User: My starting design is an antibody Fv against a diguanylate cyclase domain-containing protein from Gammaproteobacteria. How does it sit?

Target: AHDSLTGLPNRVTFNELLDQSIKLARRDQSKCAVLFIDLDRFKIINDSLGHAAGDLLLVETSRRLRACLAESDVVARFGGDEFVVILN

Starting design: VH: QVQLVQSGAEVKKPGSSVKVSCKASGGSISDALLRTSWVRQAPGQGLEWMGGIFPYNGITNYAQKFQGRVTITADESTSTAYMELSSLRSEDTAVYYCARNRFAGIMAVWGQGTTVTVSS VL: DIQMTQSPSSVSTSVGDRVTITCRASQDINSFLAWYQQKPGKAPKLLIYDATILQSGVPSRFSGSGSGTDFTLTISTLQPEDFATYYCQQDDSKPWTFGGGTKVDIK

Predicted structure:
Amino acid sequence: AHDSLTGLPNRVTFNELLDQSIKLARRDQSKCAVLFIDLDRFKIINDSLGHAAGDLLLVETSRRLRACLAESDVVARFGGDEFVVILN
Amino acid sequence: QVQLVQSGAEVKKPGSSVKVSCKASGGSISDALLRTSWVRQAPGQGLEWMGGIFPYNGITNYAQKFQGRVTITADESTSTAYMELSSLRSEDTAVYYCARNRFAGIMAVWGQGTTVTVSS
Amino acid sequence: DIQMTQSPSSVSTSVGDRVTITCRASQDINSFLAWYQQKPGKAPKLLIYDATILQSGVPSRFSGSGSGTDFTLTISTLQPEDFATYYCQQDDSKPWTFGGGTKVDIK
Repeated sequence: AHDSLTGLPNRVTFNELLDQSIKLARRDQSKCAVLFIDLDRFKIINDSLGHAAGDLLLVETSRRLRACLAESDVVARFGGDEFVVILN
Repeated sequence: QVQLVQSGAEVKKPGSSVKVSCKASGGSISDALLRTSWVRQAPGQGLEWMGGIFPYNGITNYAQKFQGRVTITADESTSTAYMELSSLRSEDTAVYYCARNRFAGIMAVWGQGTTVTVSS
Repeated sequence: DIQMTQSPSSVSTSVGDRVTITCRASQDINSFLAWYQQKPGKAPKLLIYDATILQSGVPSRFSGSGSGTDFTLTISTLQPEDFATYYCQQDDSKPWTFGGGTKVDIK
């Protein structure tokens, strides 16, 4: 279950992973962090440069976010112009 | 399952402000991390998203149409979100709903609505 | 802003009929689309999210299809409680916008 544009886990899969991360953090008396990421000015990119340019921005953003994260961390699209990250 | 209960109906004069509350009860921890949105519906009209807030960190998003007139806040200690609309005009007459989002902007659970009537 | 165009604006129909409602987005929204049901004097109720996924507790006679720009809500066998107004909504790009609604009335 992956987002077709970015290859990230889809947002339904993300919810399952978040629930698991919260349960593990409680069991281990540790913490996890949830980050909600909005792409600033994404609408302007789509409006002025077209949908194809916006898609390229989303793909590149997903690649860069994944590269910054550990394997145990999760990144997913939360909406069309938003990402969400779990830091474990 | 989260429930959302809104404050009661209001009658306002043009130029004034209205503040509507939305109290959440129940729900899981993961549900509580999600955005609360405000959506309005003028009589006989469709639905219009106004903005939303992540209650834990207070981060807001507003539809550009309402930027400068709407303020959305949250009090996490009471599980209550607020929407204040200023400089009211007759075309602001509507039912105002709060909704708990699933994902970015899917509105999974709705409050019962608050009727705001703006008349001279 | 993404415009969401619903058709028809209304339909008169009978219990037992198949009802099809369409929603077109002004740009590709992938599958970031929801359908809501609203009865008079009530808040909207989520039926379908991500274009095709039924919300918990929604009867299986409701189904959604489509991706990209063209989406369909189908009620396979209309029941008396299904007379309502239906709205599509996208969460691909803020501001999140709704279609104009489709009123399903008794014939």

Reply: With each chain numbered sequentially, light Asp50 and Asp91 pair with target Arg11, while heavy Arg35 and light Lys94 pair with target Glu82. Heavy Phe103 and Ala104 lie against target Arg11, Val12 and Phe78. All structures and binding changes here are computed, not measured.

User: Light Phe32 rests on target Arg11, Arg77, Gly79 and Gly80; light Ser93 grazes target Asp81. Might light F32W with S93R be expected to bind more poorly?

Reply: No; it should bind better, and becomes the parent sequence. Trp32 keeps those contacts, while Arg93 reaches target Phe42, hydrogen-bonds to Asn46 and pairs with Asp55. That reach plausibly helps, though either replacement could contribute.

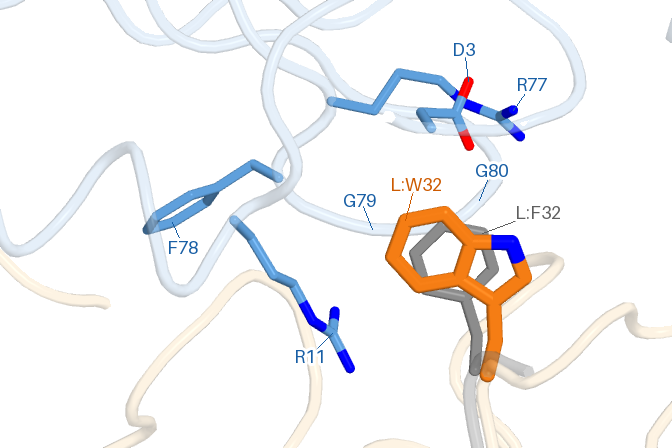
Light F32W near target Arg11 and Arg77 to Gly80, with the old side chain gray, the new orange and the target blue. Only one of the repeated predictions is pictured each time, with dashes for its possible hydrogen bonds; a bond that most other predictions lack is treated as absent in the text.

User: Heavy Leu34 touches target Phe78, and heavy Ile106 skims target Arg11. Can I order heavy L34Y with I106R without worrying about losing binding?

Reply: No, predicted binding drops sharply. No reliable complex emerges; Tyr34 might crowd the interface, or Arg106 repel target Arg11.

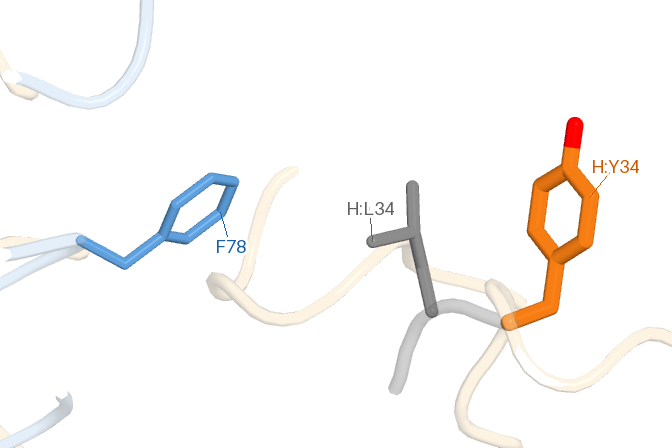
Heavy L34Y beside target Phe78.

User: Heavy Arg35 pairs with target Glu82, and light Pro95 touches target Lys43. Is binding preserved with heavy R35K and light P95T?

Reply: No, it's predicted to be greatly reduced, with no dependable pose. Lysine may not reproduce arginine's hydrogen bonding, or losing proline may loosen the loop.

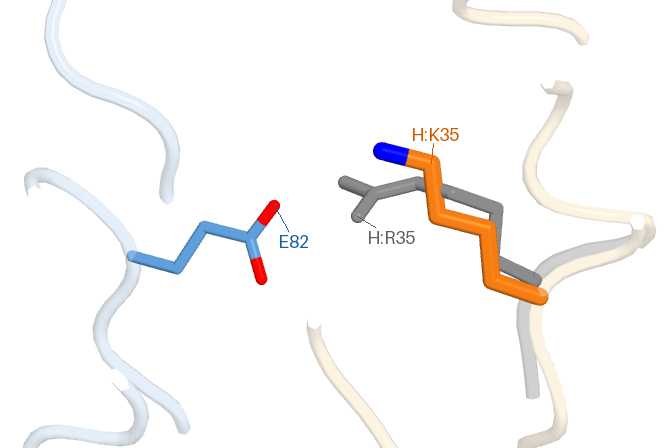
Heavy R35K beside target Glu82.

User: Light Asp92 bonds backbone to backbone with target Asp81. Should light D92S with heavy L34V, at the target Phe78 contact, be considered a gain-of-binding mutant?

Reply: No, it loses binding in the model. Ser92 keeps the backbone bond, but Val34, perhaps too short, makes no lasting contact. Light Arg93 also loses its hydrogen bond to target Asn46.

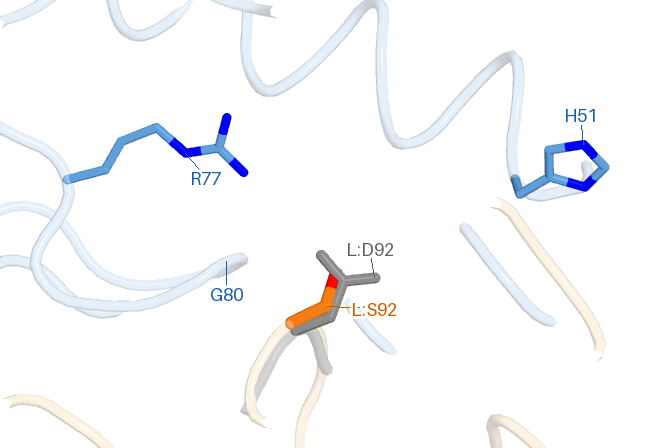
Light D92S near target His51, Arg77 and Gly80.

User: Heavy Ala104 touches target Glu82 and bonds to the Phe78 backbone; light Trp32 covers target Arg11 and Arg77. With heavy A104S and light W32F, is binding tightened or loosened?

Reply: Much loosened, by the look of the prediction. Phe32 keeps most contacts, but Ser104 loses the backbone bond and heavy Phe103 leaves target Arg11 and Val12. A hydroxyl may fit this snug spot poorly.

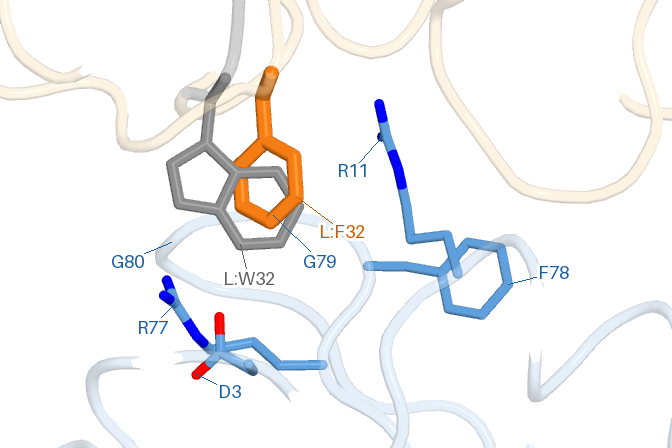
Light W32F near target Arg11 and Arg77 to Gly80.

User: Heavy Phe54 lies on target Phe36. Is heavy F54L with light D92S, at the target Asp81 contact, a stronger binder?

Reply: No, it's predicted to be weaker. Both contacts survive, though light Arg93 packs less against target Asn46. The cause is unclear, but D92S now features in two losses.

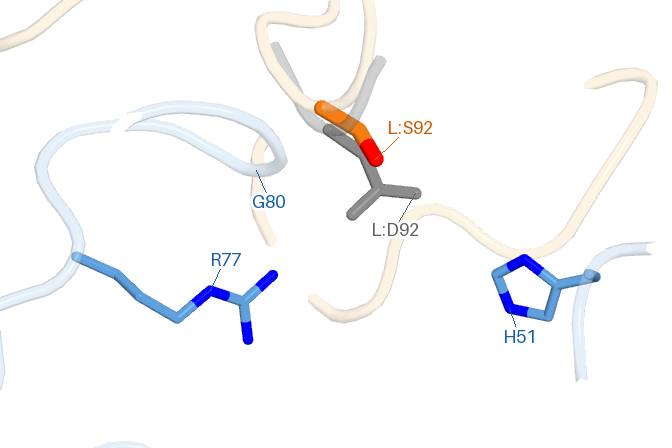
Light D92S beside target His51, Arg77 and Gly80.

User: Heavy Leu33 and Phe54 both touch target Phe36. Might heavy L33I with F54K be expected to bind more poorly?

Reply: No; it should bind better, and becomes the parent sequence. Both still touch target Phe36, while Lys54 adds a salt bridge to target Glu82 and heavy Arg35 gains one to target Asp38. Positive charge probably suits this acidic patch.

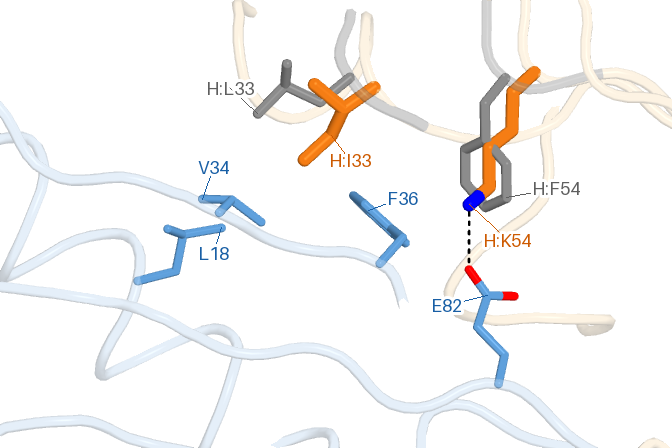
Heavy L33I and F54K near target Leu18, Val34, Phe36 and Glu82.

User: Heavy Arg35 bridges target Asp38 and Glu82; light Asp92 now pairs with target Arg77. Can I order heavy R35Y with light D92H without risking binding?

Reply: No, binding likely drops steeply in the model. Tyr35 finds no stable contact, and His92 keeps only a backbone bond to target Gly80. Losing the salt bridges at both positions is the likely cost.

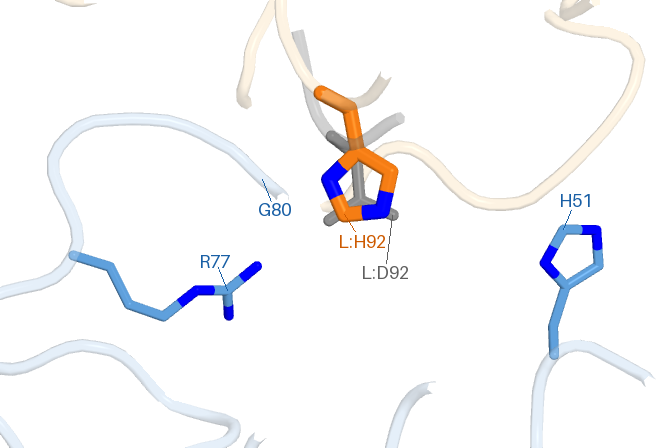
Light D92H near target His51, Arg77 and Gly80.

User: Light Trp32 spans target Arg11 and Arg77 to Gly79; light Arg93 engages target Phe42, Asn46, His51 and Asp55. Is binding preserved on reverting both, with W32F and R93S?

Reply: No, predicted binding is reduced. Phe32 keeps similar packing, but Ser93 only brushes target Asn46 and Asp81, suggesting that arginine's reach matters.

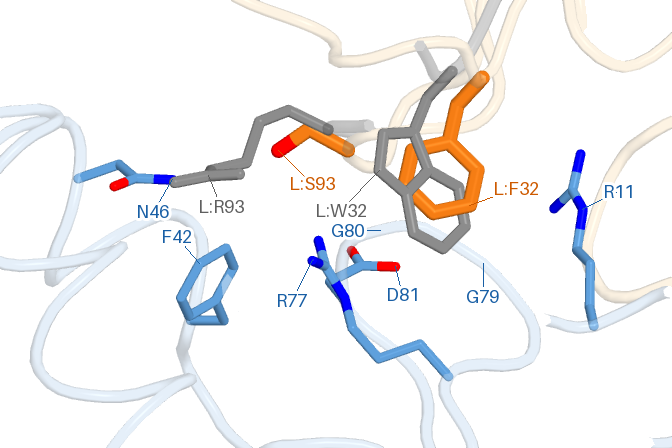
Light W32F and R93S near target Arg11, Phe42, Asn46 and Arg77.

User: Heavy Phe103 packs against target Arg11, Val12 and Phe78. Should heavy F103M with light D92V, at the target Arg77 contact, be considered a gain-of-binding mutant?

Reply: No, a large loss is predicted, with no trustworthy pose. Removing the flat ring, the charge pair or both could explain it.

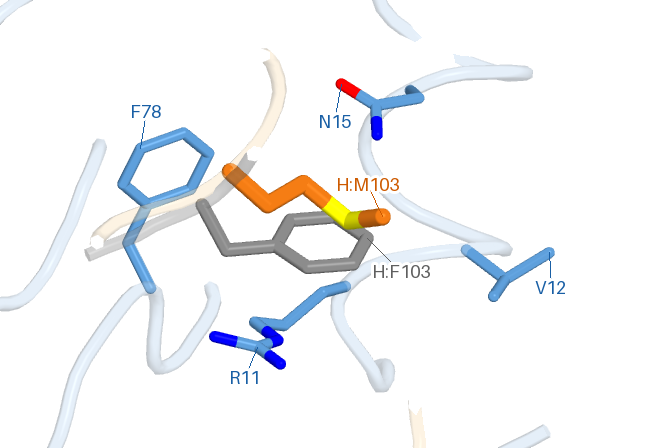
Heavy F103M near target Arg11, Val12, Asn15 and Phe78.

User: Heavy Ile33 touches target Phe36, and light Trp32 lies across target Arg11 and Arg77 to Gly79. With heavy I33A and light W32Y, is binding tightened or loosened?

Reply: Tightened, the prediction suggests, making this the parent sequence. Ala33 still touches target Phe36. Tyr32 keeps most of the packing and hydrogen-bonds to target Asp3, which may explain the gain. Heavy Lys54 shifts to target Asp38.

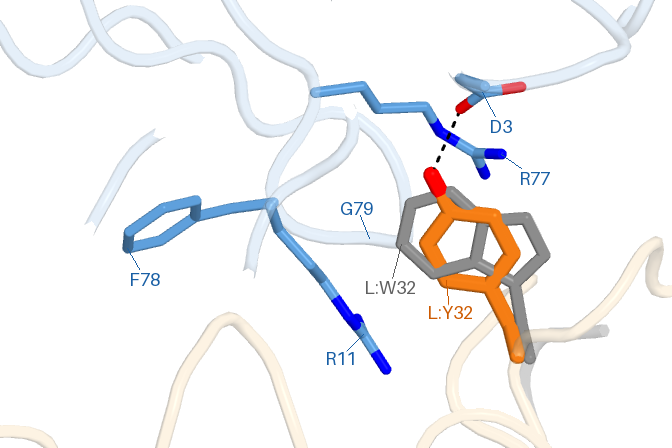
Light W32Y near target Asp3, Arg11 and Arg77 to Gly79.

User: Light Asn30 hydrogen-bonds to target Ser4, and light Asp50 pairs with target Arg11. Is light N30F with D50Y a stronger binder?

Reply: No, it's predicted to be far weaker, without a reliable pose. Bulky rings replace two polar partners, probably leaving target Arg11 less well compensated.

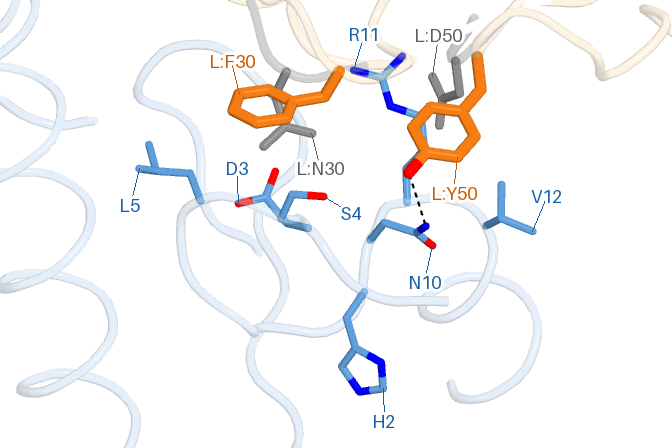
Light D50Y and N30F near target Asp3, Ser4, Arg11 and Val12.

User: Heavy Phe103 and light Asp50 both contact target Arg11. Might heavy F103Y with light D50L be expected to bind more poorly?

Reply: Yes, much poorer binding is expected. Again the model cannot place the antibody confidently after Asp50 is lost, although the added hydroxyl could also hurt.

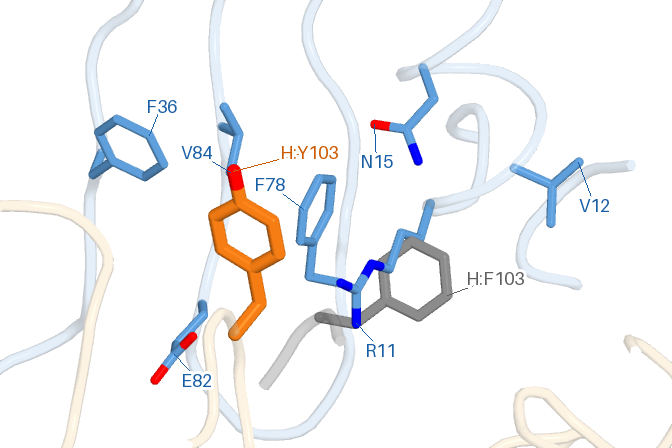
Heavy F103Y near target Arg11, Val12, Phe36 and Phe78.

User: Heavy Ile106 skims target Arg11, and light Arg93 holds target Asn46, His51 and Asp55. Can I safely order heavy I106E with light R93S?

Reply: No, predicted binding falls sharply, with no convincing complex. Losing Arg93's contacts probably hurts. Both charges tried at heavy 106 accompany large losses, so isoleucine may support the loop.

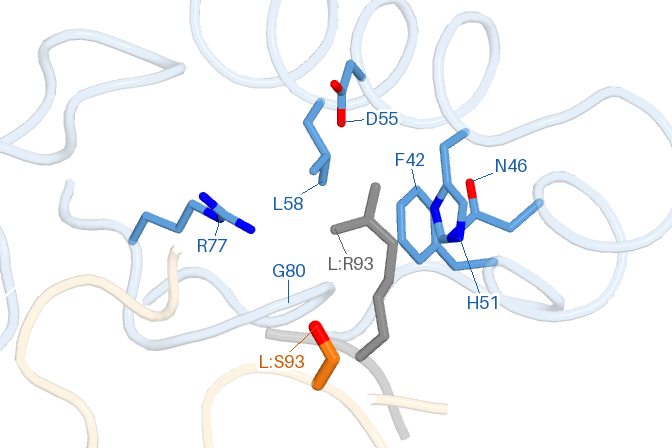
Light R93S near target Phe42, Asn46, His51 and Asp55.

User: Light Tyr32 hydrogen-bonds to target Asp3, and light Asp92 pairs with target Arg77. Is binding preserved with light Y32F and D92S?

Reply: No, it's greatly reduced in the prediction. Phe32 still packs but lacks the hydroxyl for target Asp3, and Ser92 only grazes target Gly80 and Asp81. Both lost polar links probably count.

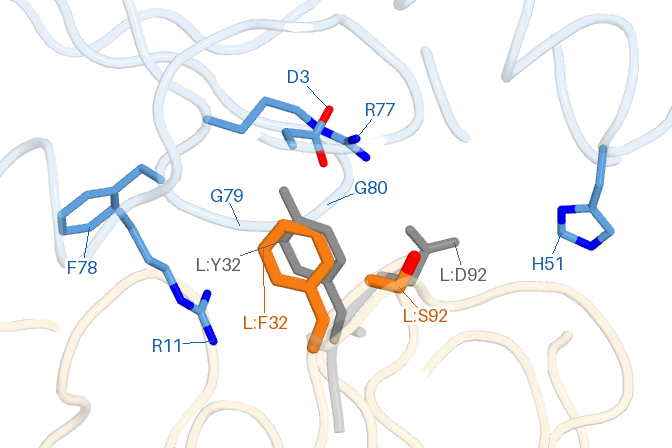
Light Y32F and D92S near target Asp3, Arg11, Arg77 and Gly80.

User: Heavy Lys54 pairs with target Asp38, and light Gln27 touches target His51. Should heavy K54R with light Q27H be considered a gain-of-binding mutant?

Reply: No, the predicted effect is about neutral, so the parent sequence stays. His27 still touches target His51, and Arg54 contacts target Phe36 and Glu82 while heavy Arg35 picks up target Asp38. Either positive side chain seems to serve.

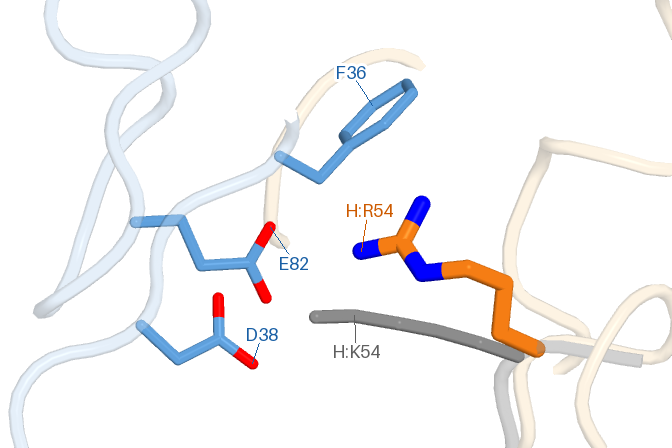
Heavy K54R near target Phe36, Asp38 and Glu82.

User: Light Asp91 pairs with target Arg11 and bonds to the Gly80 backbone. With light D91R and Q27T, at the target His51 contact, is binding tightened or loosened?

Reply: Greatly loosened, going by the prediction, with no credible pose. Arg91 would face another positive charge in target Arg11, the likelier cause.

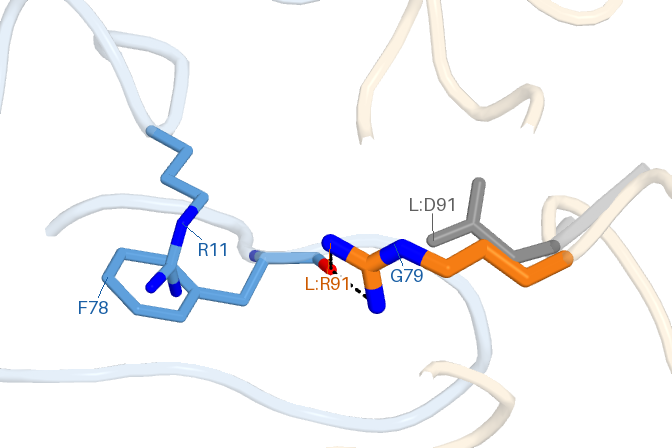
Light D91R near target Arg11, Phe78 and Gly79.

User: Which design comes out best, and what does this target want?

Reply: The best carries heavy L33A and F54K with light F32Y and S93R, and is predicted to bind far better than the start.

Final design: VH: QVQLVQSGAEVKKPGSSVKVSCKASGGSISDAALRTSWVRQAPGQGLEWMGGIKPYNGITNYAQKFQGRVTITADESTSTAYMELSSLRSEDTAVYYCARNRFAGIMAVWGQGTTVTVSS VL: DIQMTQSPSSVSTSVGDRVTITCRASQDINSYLAWYQQKPGKAPKLLIYDATILQSGVPSRFSGSGSGTDFTLTISTLQPEDFATYYCQQDDRKPWTFGGGTKVDIK

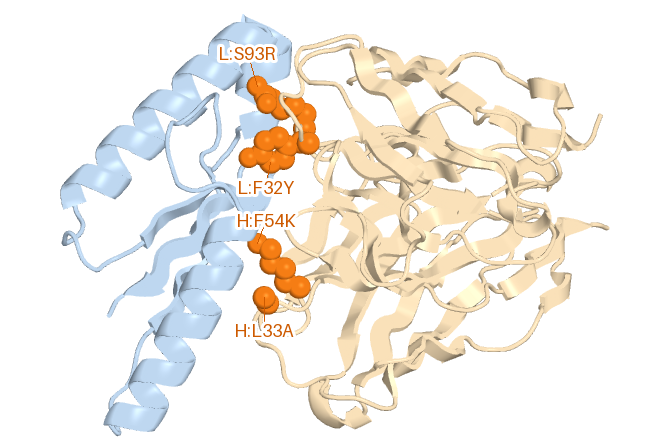
The final complex, with the target pale blue, the binder pale orange and side chains changed from the start as orange spheres.

The predictions favor matched charges: aspartates at light 50 and 91 for target Arg11 and at light 92 for target Arg77, with arginine at heavy 35 and lysine or arginine at heavy 54 for target Asp38 and Glu82. Arginine at light 93 reaches target Asn46, His51 and Asp55.

They also favor tyrosine at light 32, which both packs and bonds to target Asp3, and phenylalanine at heavy 103 with alanine at 104 over target Arg11, Val12 and Phe78. Alanine suffices at heavy 33.

They argue against removing those charges, shortening light Arg93, placing charge at heavy 106, or disturbing heavy Leu34, Phe103 and Ala104. Since replacements come in pairs, each position's share remains an inference.